# Recognition of a Bacterial Toxin 44 Domain-Containing Protein by a Nanobody

The target was a bacterial toxin 44 domain-containing protein from Enterobacterales.

Target sequence: MASVPLSGPGSMVIANNMREARLHGMSRNMATPSTYYWFYQKVRNGGPWDYKKFDPYFAAFGNFNFGAAGTAAGIPANILLMGAGWAQGRAGTSKPEWGKWHEKPPYGDDPTDQRNIREGIEYAIQNGY

Starting nanobody, numbered sequentially rather than by an antibody scheme: EVQVVESGGGLVQPGGSLRLSCAASGFPGSFPNIIIGWYRQAPGNQHERVAIINNLGNIHYPDSVKGRFTISRDNAKNTGYLQMNSLKSEDTAVYYCATMDLSPDDPNYKYWGQGTQVTVSS

The two are predicted to dock like this:
Amino acid sequence: MASVPLSGPGSMVIANNMREARLHGMSRNMATPSTYYWFYQKVRNGGPWDYKKFDPYFAAFGNFNFGAAGTAAGIPANILLMGAGWAQGRAGTSKPEWGKWHEKPPYGDDPTDQRNIREGIEYAIQNGY
Amino acid sequence: EVQVVESGGGLVQPGGSLRLSCAASGFPGSFPNIIIGWYRQAPGNQHERVAIINNLGNIHYPDSVKGRFTISRDNAKNTGYLQMNSLKSEDTAVYYCATMDLSPDDPNYKYWGQGTQVTVSS
């Protein structure tokens, strides 16, 4: 059962972010190009949903929010997980044992980050997104 | 305009105690939705997190201060507190309060105070 990480601002923030994300998307898996652009502006480094910028302690919460809000926006789960891996590679913080972003899990991303994203995806689904 | 003001710093002998206050005002949202963090920075060092309390009352301390420092908040007074006991010379630093309003209505999410000096010296 997915639950919001305690290392962060709390479940009301996730709930609010999912509601906002749905307004910028459509139903599940129906995100449009404008949805992807909007979502990127929210989650990019330095963006409003870059929670680890406040404190690295919020990294798990940030990854959870990425999965939850992304799912609410209608972005498919595989796109979210692969996208995180791609971003990890571009930041120069990927490791060889994590593979390639376009192949298989963890898509070139930190396995802990991927787990938090997957839990966020499941949380959004459990909450009717 | 959001204002964050720390107080309560000073000079104290090793083993002593201080209580820092963090008064916050001007948020577009409500204070109960605010996360309060205390950070410190000694000369030549990076910021170190010493306490975080979220809006649900969940608290985190690093091992360096656990058992000695206690964070709390009084939402009715829009104030956070850091009780520092059993102070050591390595606790000497400027202490900053940071508040983070994650409301969608707040275009600025994180506000820092100006800092308050804590000096632990014989």

Every structure and binding effect described here was predicted by computation, not measured.

## CDR2 and the neighboring loops

The first variant combined N54D and H60N in CDR2, and as far as predicted binding went, the pair was detrimental. Binder N54 had hydrogen-bonded to the backbone of target G8, while H60 had rested against target Y57. The variant could not be placed reliably on the target. Aspartate lacks the hydrogen-bond donor of asparagine, which may have mattered.

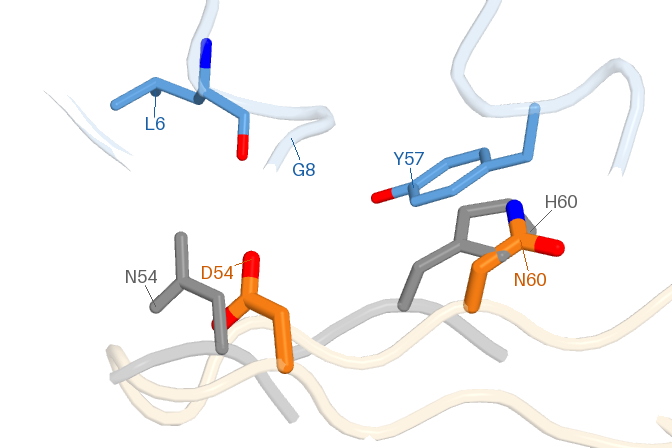
N54D and H60N beside target L6, G8 and Y57, with old side chains gray, new ones orange and target residues blue. Dashes in these pictures mark polar contacts in a single prediction; only those that persist from model to model count as bonds in the text.

The N55G and A98E variant was dropped, being predicted to bind worse than the starting design. N55 in CDR2 had hydrogen-bonded to the backbone of target P9, and A98 in CDR3 had touched target F54. No dependable complex emerged, but losing a polar side chain or placing a charge against an aromatic ring could each have been costly.

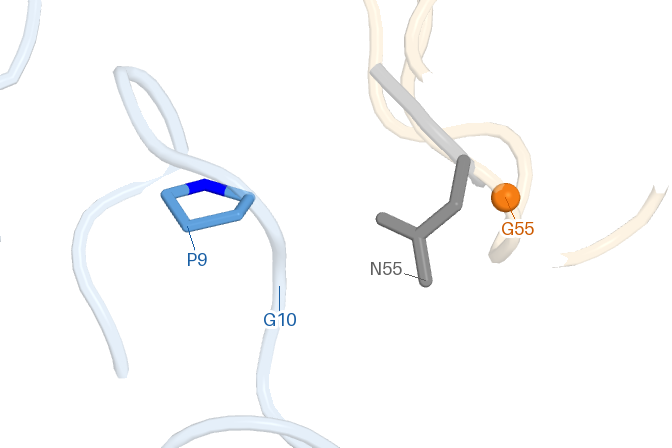
N55G beside target P9 and G10.

Together, I35T, I52L, T99D and K110R destabilized the modelled complex. I35 in CDR1 had met target P9 and F58, and I52 in CDR2 had met target D55, Y57 and F58. In CDR3, T99 had grazed target F54, while K110 had lain against that residue and hydrogen-bonded to its backbone. The new contacts were uncertain, though threonine and aspartate may have been too polar for this surface.

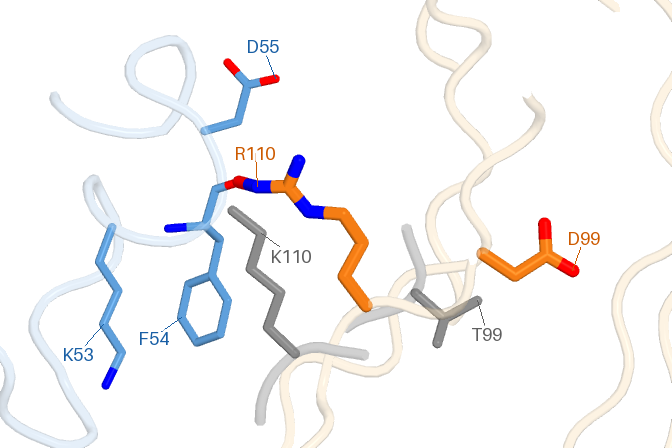
K110R and T99D near target K53, F54 and D55.

For N54Y, L56N, H60D and L102V, the computed effect on binding was unfavorable. Besides replacing N54 and H60 again, the variant altered L56 in CDR2, which had brushed target G10, and L102 in CDR3, which had covered target P9 and V13. Its position on the target was unresolved, and no single substitution could be blamed.

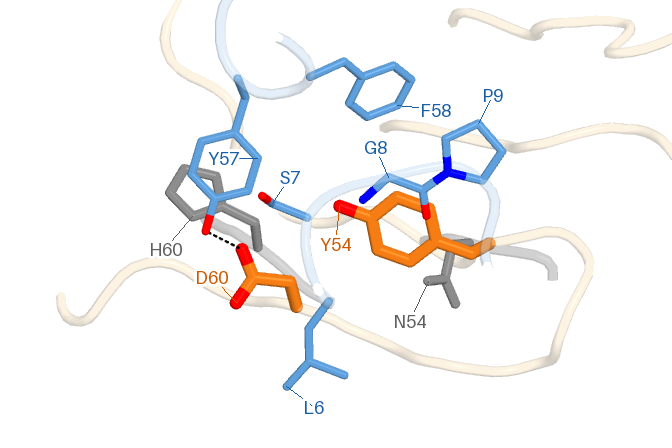
N54Y and H60D with target L6 to P9, Y57 and F58.

In terms of predicted binding, H60R with T99R and P104N was detrimental, leaving the starting design as the current lead. Arginines replaced the residues next to target Y57 and F54, whereas P104 in CDR3 had lacked a steady partner. Long, charged side chains may have fitted poorly there, although no reliable structure supported this.

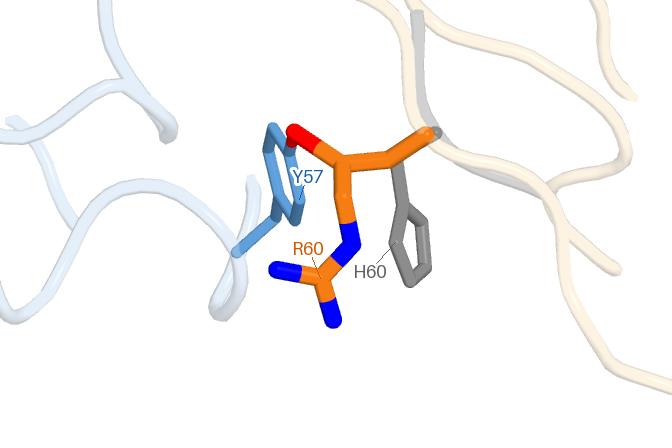
H60R beside target Y57.

## Around the target's aromatic patch

The I36M, D106S and P107E variant was predicted to bind better and became the current lead. None of the original residues had held a steady target contact. M36 in CDR1 now grazed target F54, E107 in CDR3 lightly met target P48 and K53, and S106 remained free. Binder I35 and I52 gained contact with target F54, and M100 with target K53, although I35 lost target P9. The benefit may therefore have come indirectly, from better seating around target F54.

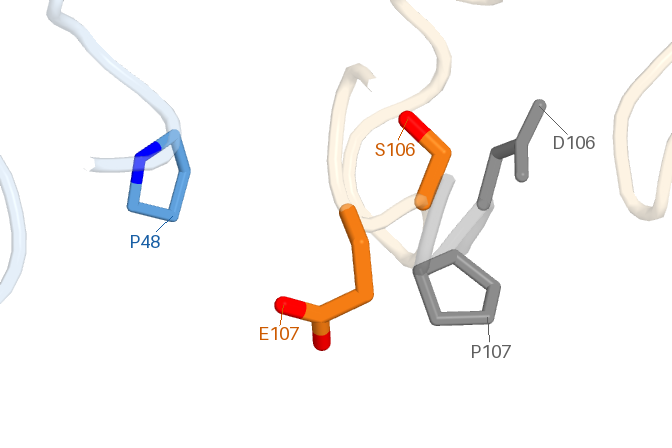
P107E and D106S with target P48.

Introducing I35W, I52H and T99M into the new lead greatly destabilized the predicted complex. Both isoleucines had lain against target F54 and F58, with T99 at the edge of the patch. The variant had no well-defined binding geometry. Tryptophan may have crowded the rings, and histidine may have been too polar a replacement.

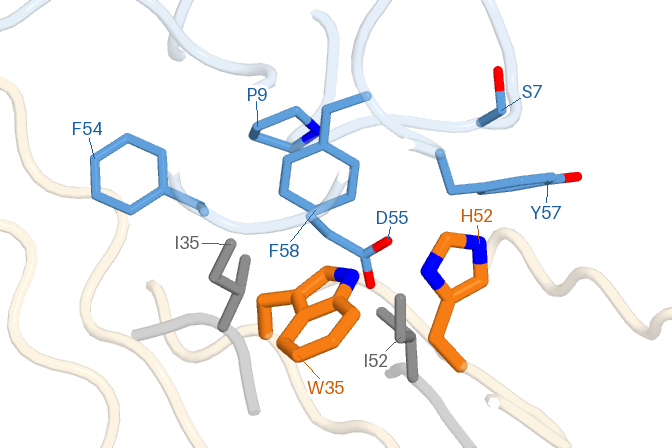
I52H and I35W among target P9, F54, D55, Y57 and F58.

The expected effect of P32S, I35V, N58F and H60N on binding was unfavorable. In CDR2, the new phenylalanine reached target L6, S7 and Y57, where N58 had only brushed L6. Binder N60 still met target Y57, and position 32 in CDR1 stayed out of contact. However, V35 and A98 both lost target F54, and N108 lost a backbone hydrogen bond to target K53. These losses may have outweighed the added contacts.

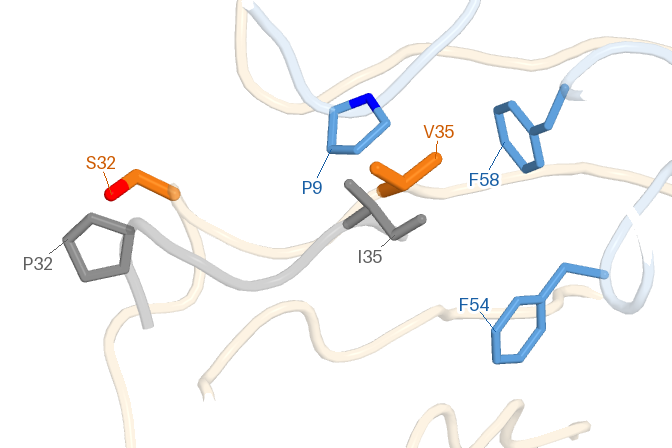
I35V and P32S with target P9, F54 and F58.

As for predicted binding, I52V with N55R was severely detrimental. I52 had spanned target F54, D55, Y57 and F58, and N55 had bonded to the backbone of target P9. No trustworthy arrangement was found. Valine may have left a gap, or arginine may have been too long to preserve the bond.

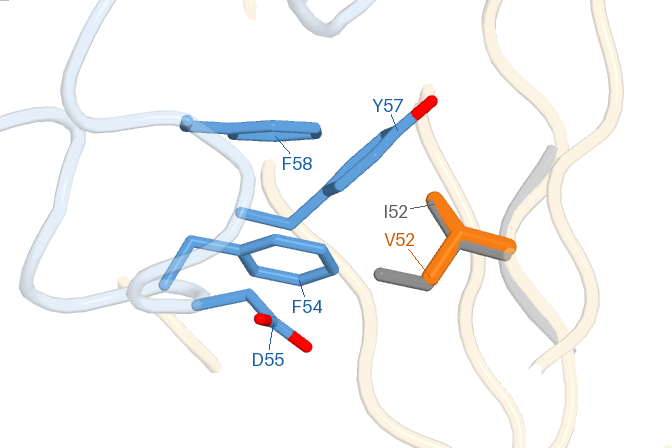
I52V beside target F54, D55, Y57 and F58.

The N54L, H60N and E107S variant was discarded, with far weaker computed binding. Its placement was uncertain, but a leucine side chain could not have supplied the hydrogen bond from N54 to target G8. That change was inseparable from those facing target Y57, P48 and K53.

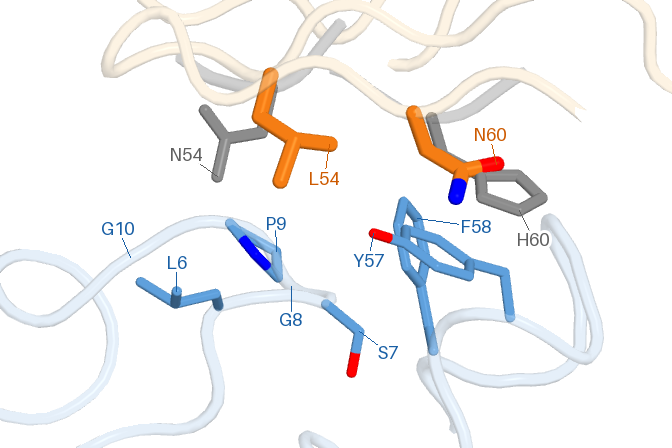
N54L and H60N with target L6 to G10, Y57 and F58.

H60A with M100E strongly destabilized the modelled complex. H60 had leaned on target Y57, and M100 in CDR3 on target K53 and F54. The new contacts could not be established. Alanine removed a ring, and glutamate plausibly paid a price for shedding water beside target F54, despite the nearby lysine.

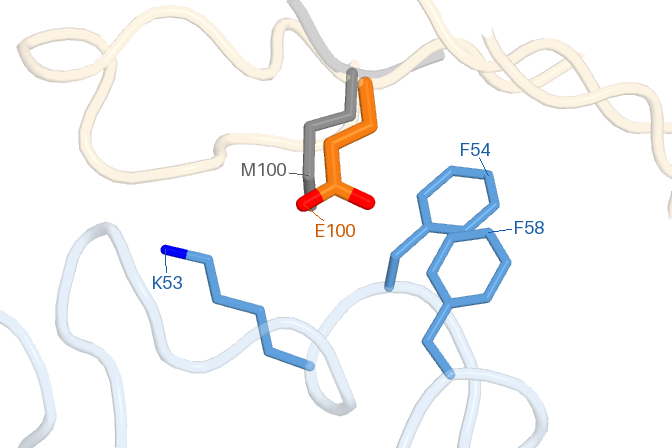
M100E near target K53, F54 and F58, with the variant superimposed on the earlier design's pose.

For G37S, I52T, L56D and P104N, the predicted effect on binding was unfavorable. D56 retained the leucine's contact with target G10 and added hydrogen bonds to target S11. However, S37, T52 and N104 had no steady partners, and I35 exchanged target F54 and F58 for P9. New polar bonds apparently did not compensate for withdrawal from the aromatic patch.

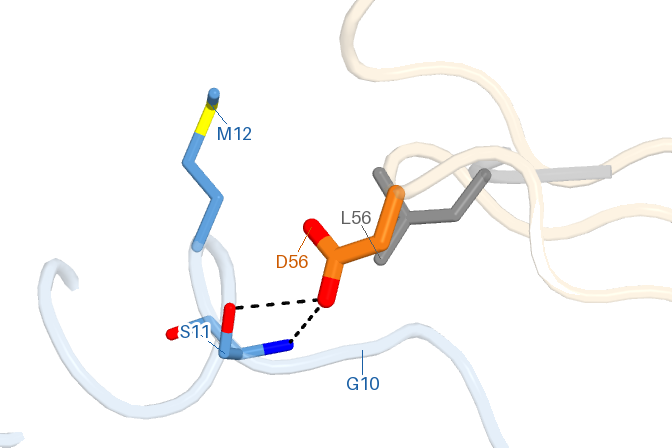
L56D beside target G10, S11 and M12.

## The target's N-terminal loop and adjoining helix

As far as predicted binding went, N58R with L102V was highly beneficial, and this variant became the current lead. R58 settled against target L6, which N58 had only skimmed. V102 met target P9 and V13, whereas L102 in the previous lead had met P9 and Y51. Binder I35 regained target P9, and M100 lost target K53. A closer nonpolar fit was a plausible explanation, but neither substitution was tested alone, and L102V had also appeared in an earlier losing combination.

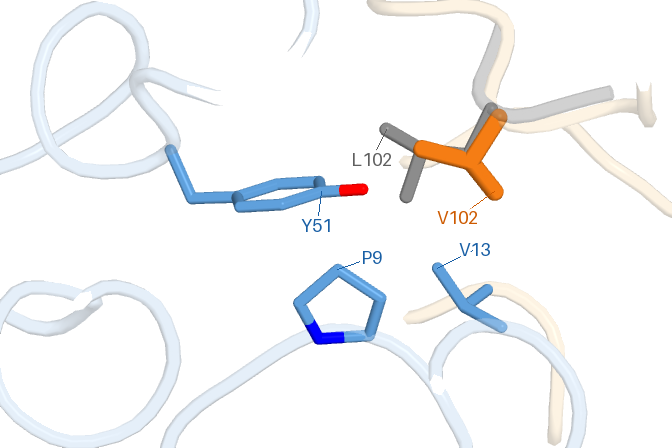
L102V among target P9, V13 and Y51.

The I35V, S103Y and P104V variant was dropped because it was expected to bind far worse. V35 kept the isoleucine's partners, Y103 in CDR3 gained target V13 and N16, and V104 gave up a faint contact with target N16. Binder D105 and E107 formed salt bridges with target K42 and R44, respectively. Against this, I52 lost target F54 and N108 lost its backbone bond to target K53. The contacts did not readily explain so large a decline.

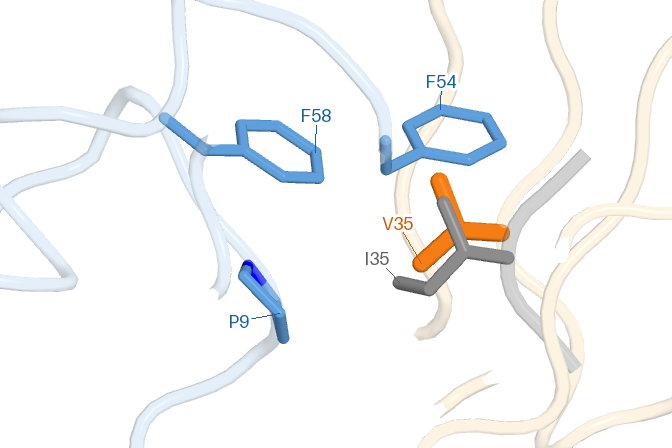
I35V beside target P9, F54 and F58.

Combining P32S, I35V, I59T and D105E stabilized the predicted complex, and all four were carried into the current lead. V35 retained target P9, F54 and F58, while binder positions 32 and 59 had no steady contact before or after. D105 had sat near the like charge of target E20 and E105 did not, suggesting relief of repulsion. M100 gained target F58, although I52 and A98 lost target F54. Since P32S and I35V had also occurred in losing variants, neither could be called helpful by itself.

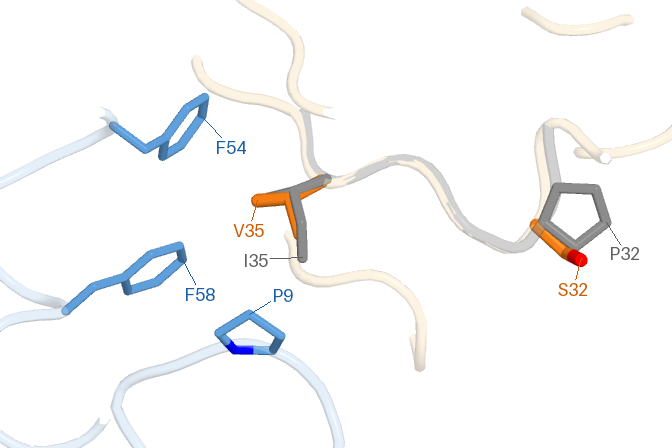
I35V and P32S near target P9, F54 and F58.

## Backbone contacts and the central side chains

The computed effect of N55H, E107V and N108E on binding was strongly unfavorable. In the current lead, N55 had hydrogen-bonded to the backbone of target G10. N108 had nestled against target P48, bonded to its backbone and made a backbone bond to target K53, while E107 had only grazed both. The variant could not be positioned with confidence, but disruption of either asparagine's bonds was a possible cause.

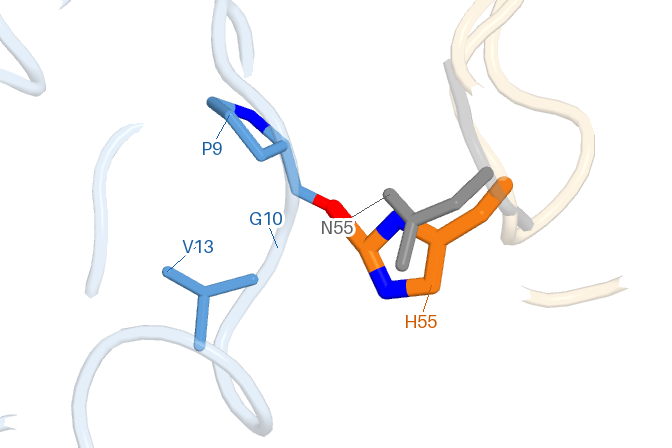
N55H beside target P9, G10 and V13.

For predicted binding, V35M, I52K, H60V and T99Y were severely detrimental. Between them, the original residues had contacted target P9, F54, D55, Y57 and F58. No convincing complex was obtained. Lysine may have brought charge too close to the rings despite neighboring target D55, and the larger methionine and tyrosine may have crowded them.

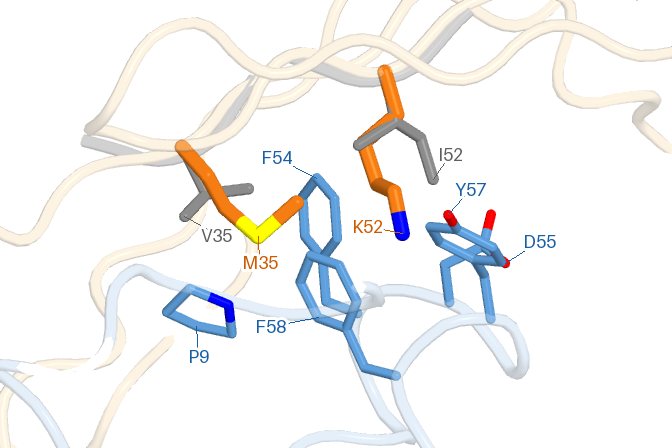
I52K and V35M with target P9, F54, D55, Y57 and F58, the variant superimposed on the earlier design's pose.

## The interface as a whole

The best design carried P32S, I35V, I36M, N58R, I59T, L102V, D105E, D106S and P107E. It was predicted to bind far better than the starting nanobody, and its interface was modelled with confidence.

Final sequence: EVQVVESGGGLVQPGGSLRLSCAASGFPGSFSNIVMGWYRQAPGNQHERVAIINNLGRTHYPDSVKGRFTISRDNAKNTGYLQMNSLKSEDTAVYYCATMDVSPESENYKYWGQGTQVTVSS

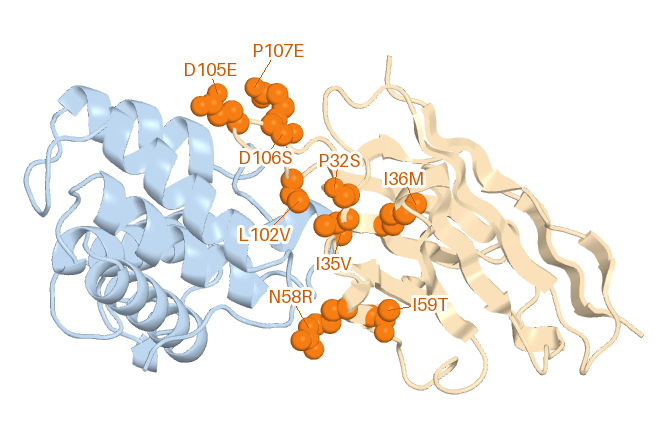
The final complex, with the target pale blue, the binder pale orange and side chains that differ from the start as orange spheres.

The predictions favored moderately sized nonpolar side chains over target F54, Y57 and F58: valine or isoleucine at binder position 35, isoleucine at 52 and methionine at 100, with the H60 ring against target Y57. Near the target's N-terminus, they favored the pairing of R58 against target L6 with V102 against target P9 and V13.

Polar contacts surrounded this core. Binder N54, N55, N108 and K110 hydrogen-bonded to the target backbone at G8, G10, P48 and F54, respectively. Framework Y39 and R49, which were never varied, held target D55 through a hydrogen bond and a salt bridge.

The predictions disfavored every variant that replaced binder I52, N54, N55, H60 or T99, although those substitutions always came with others. They argued against adding charge or bulk at the center of the aromatic patch, and against trading its contacts for extra bonds at the rim.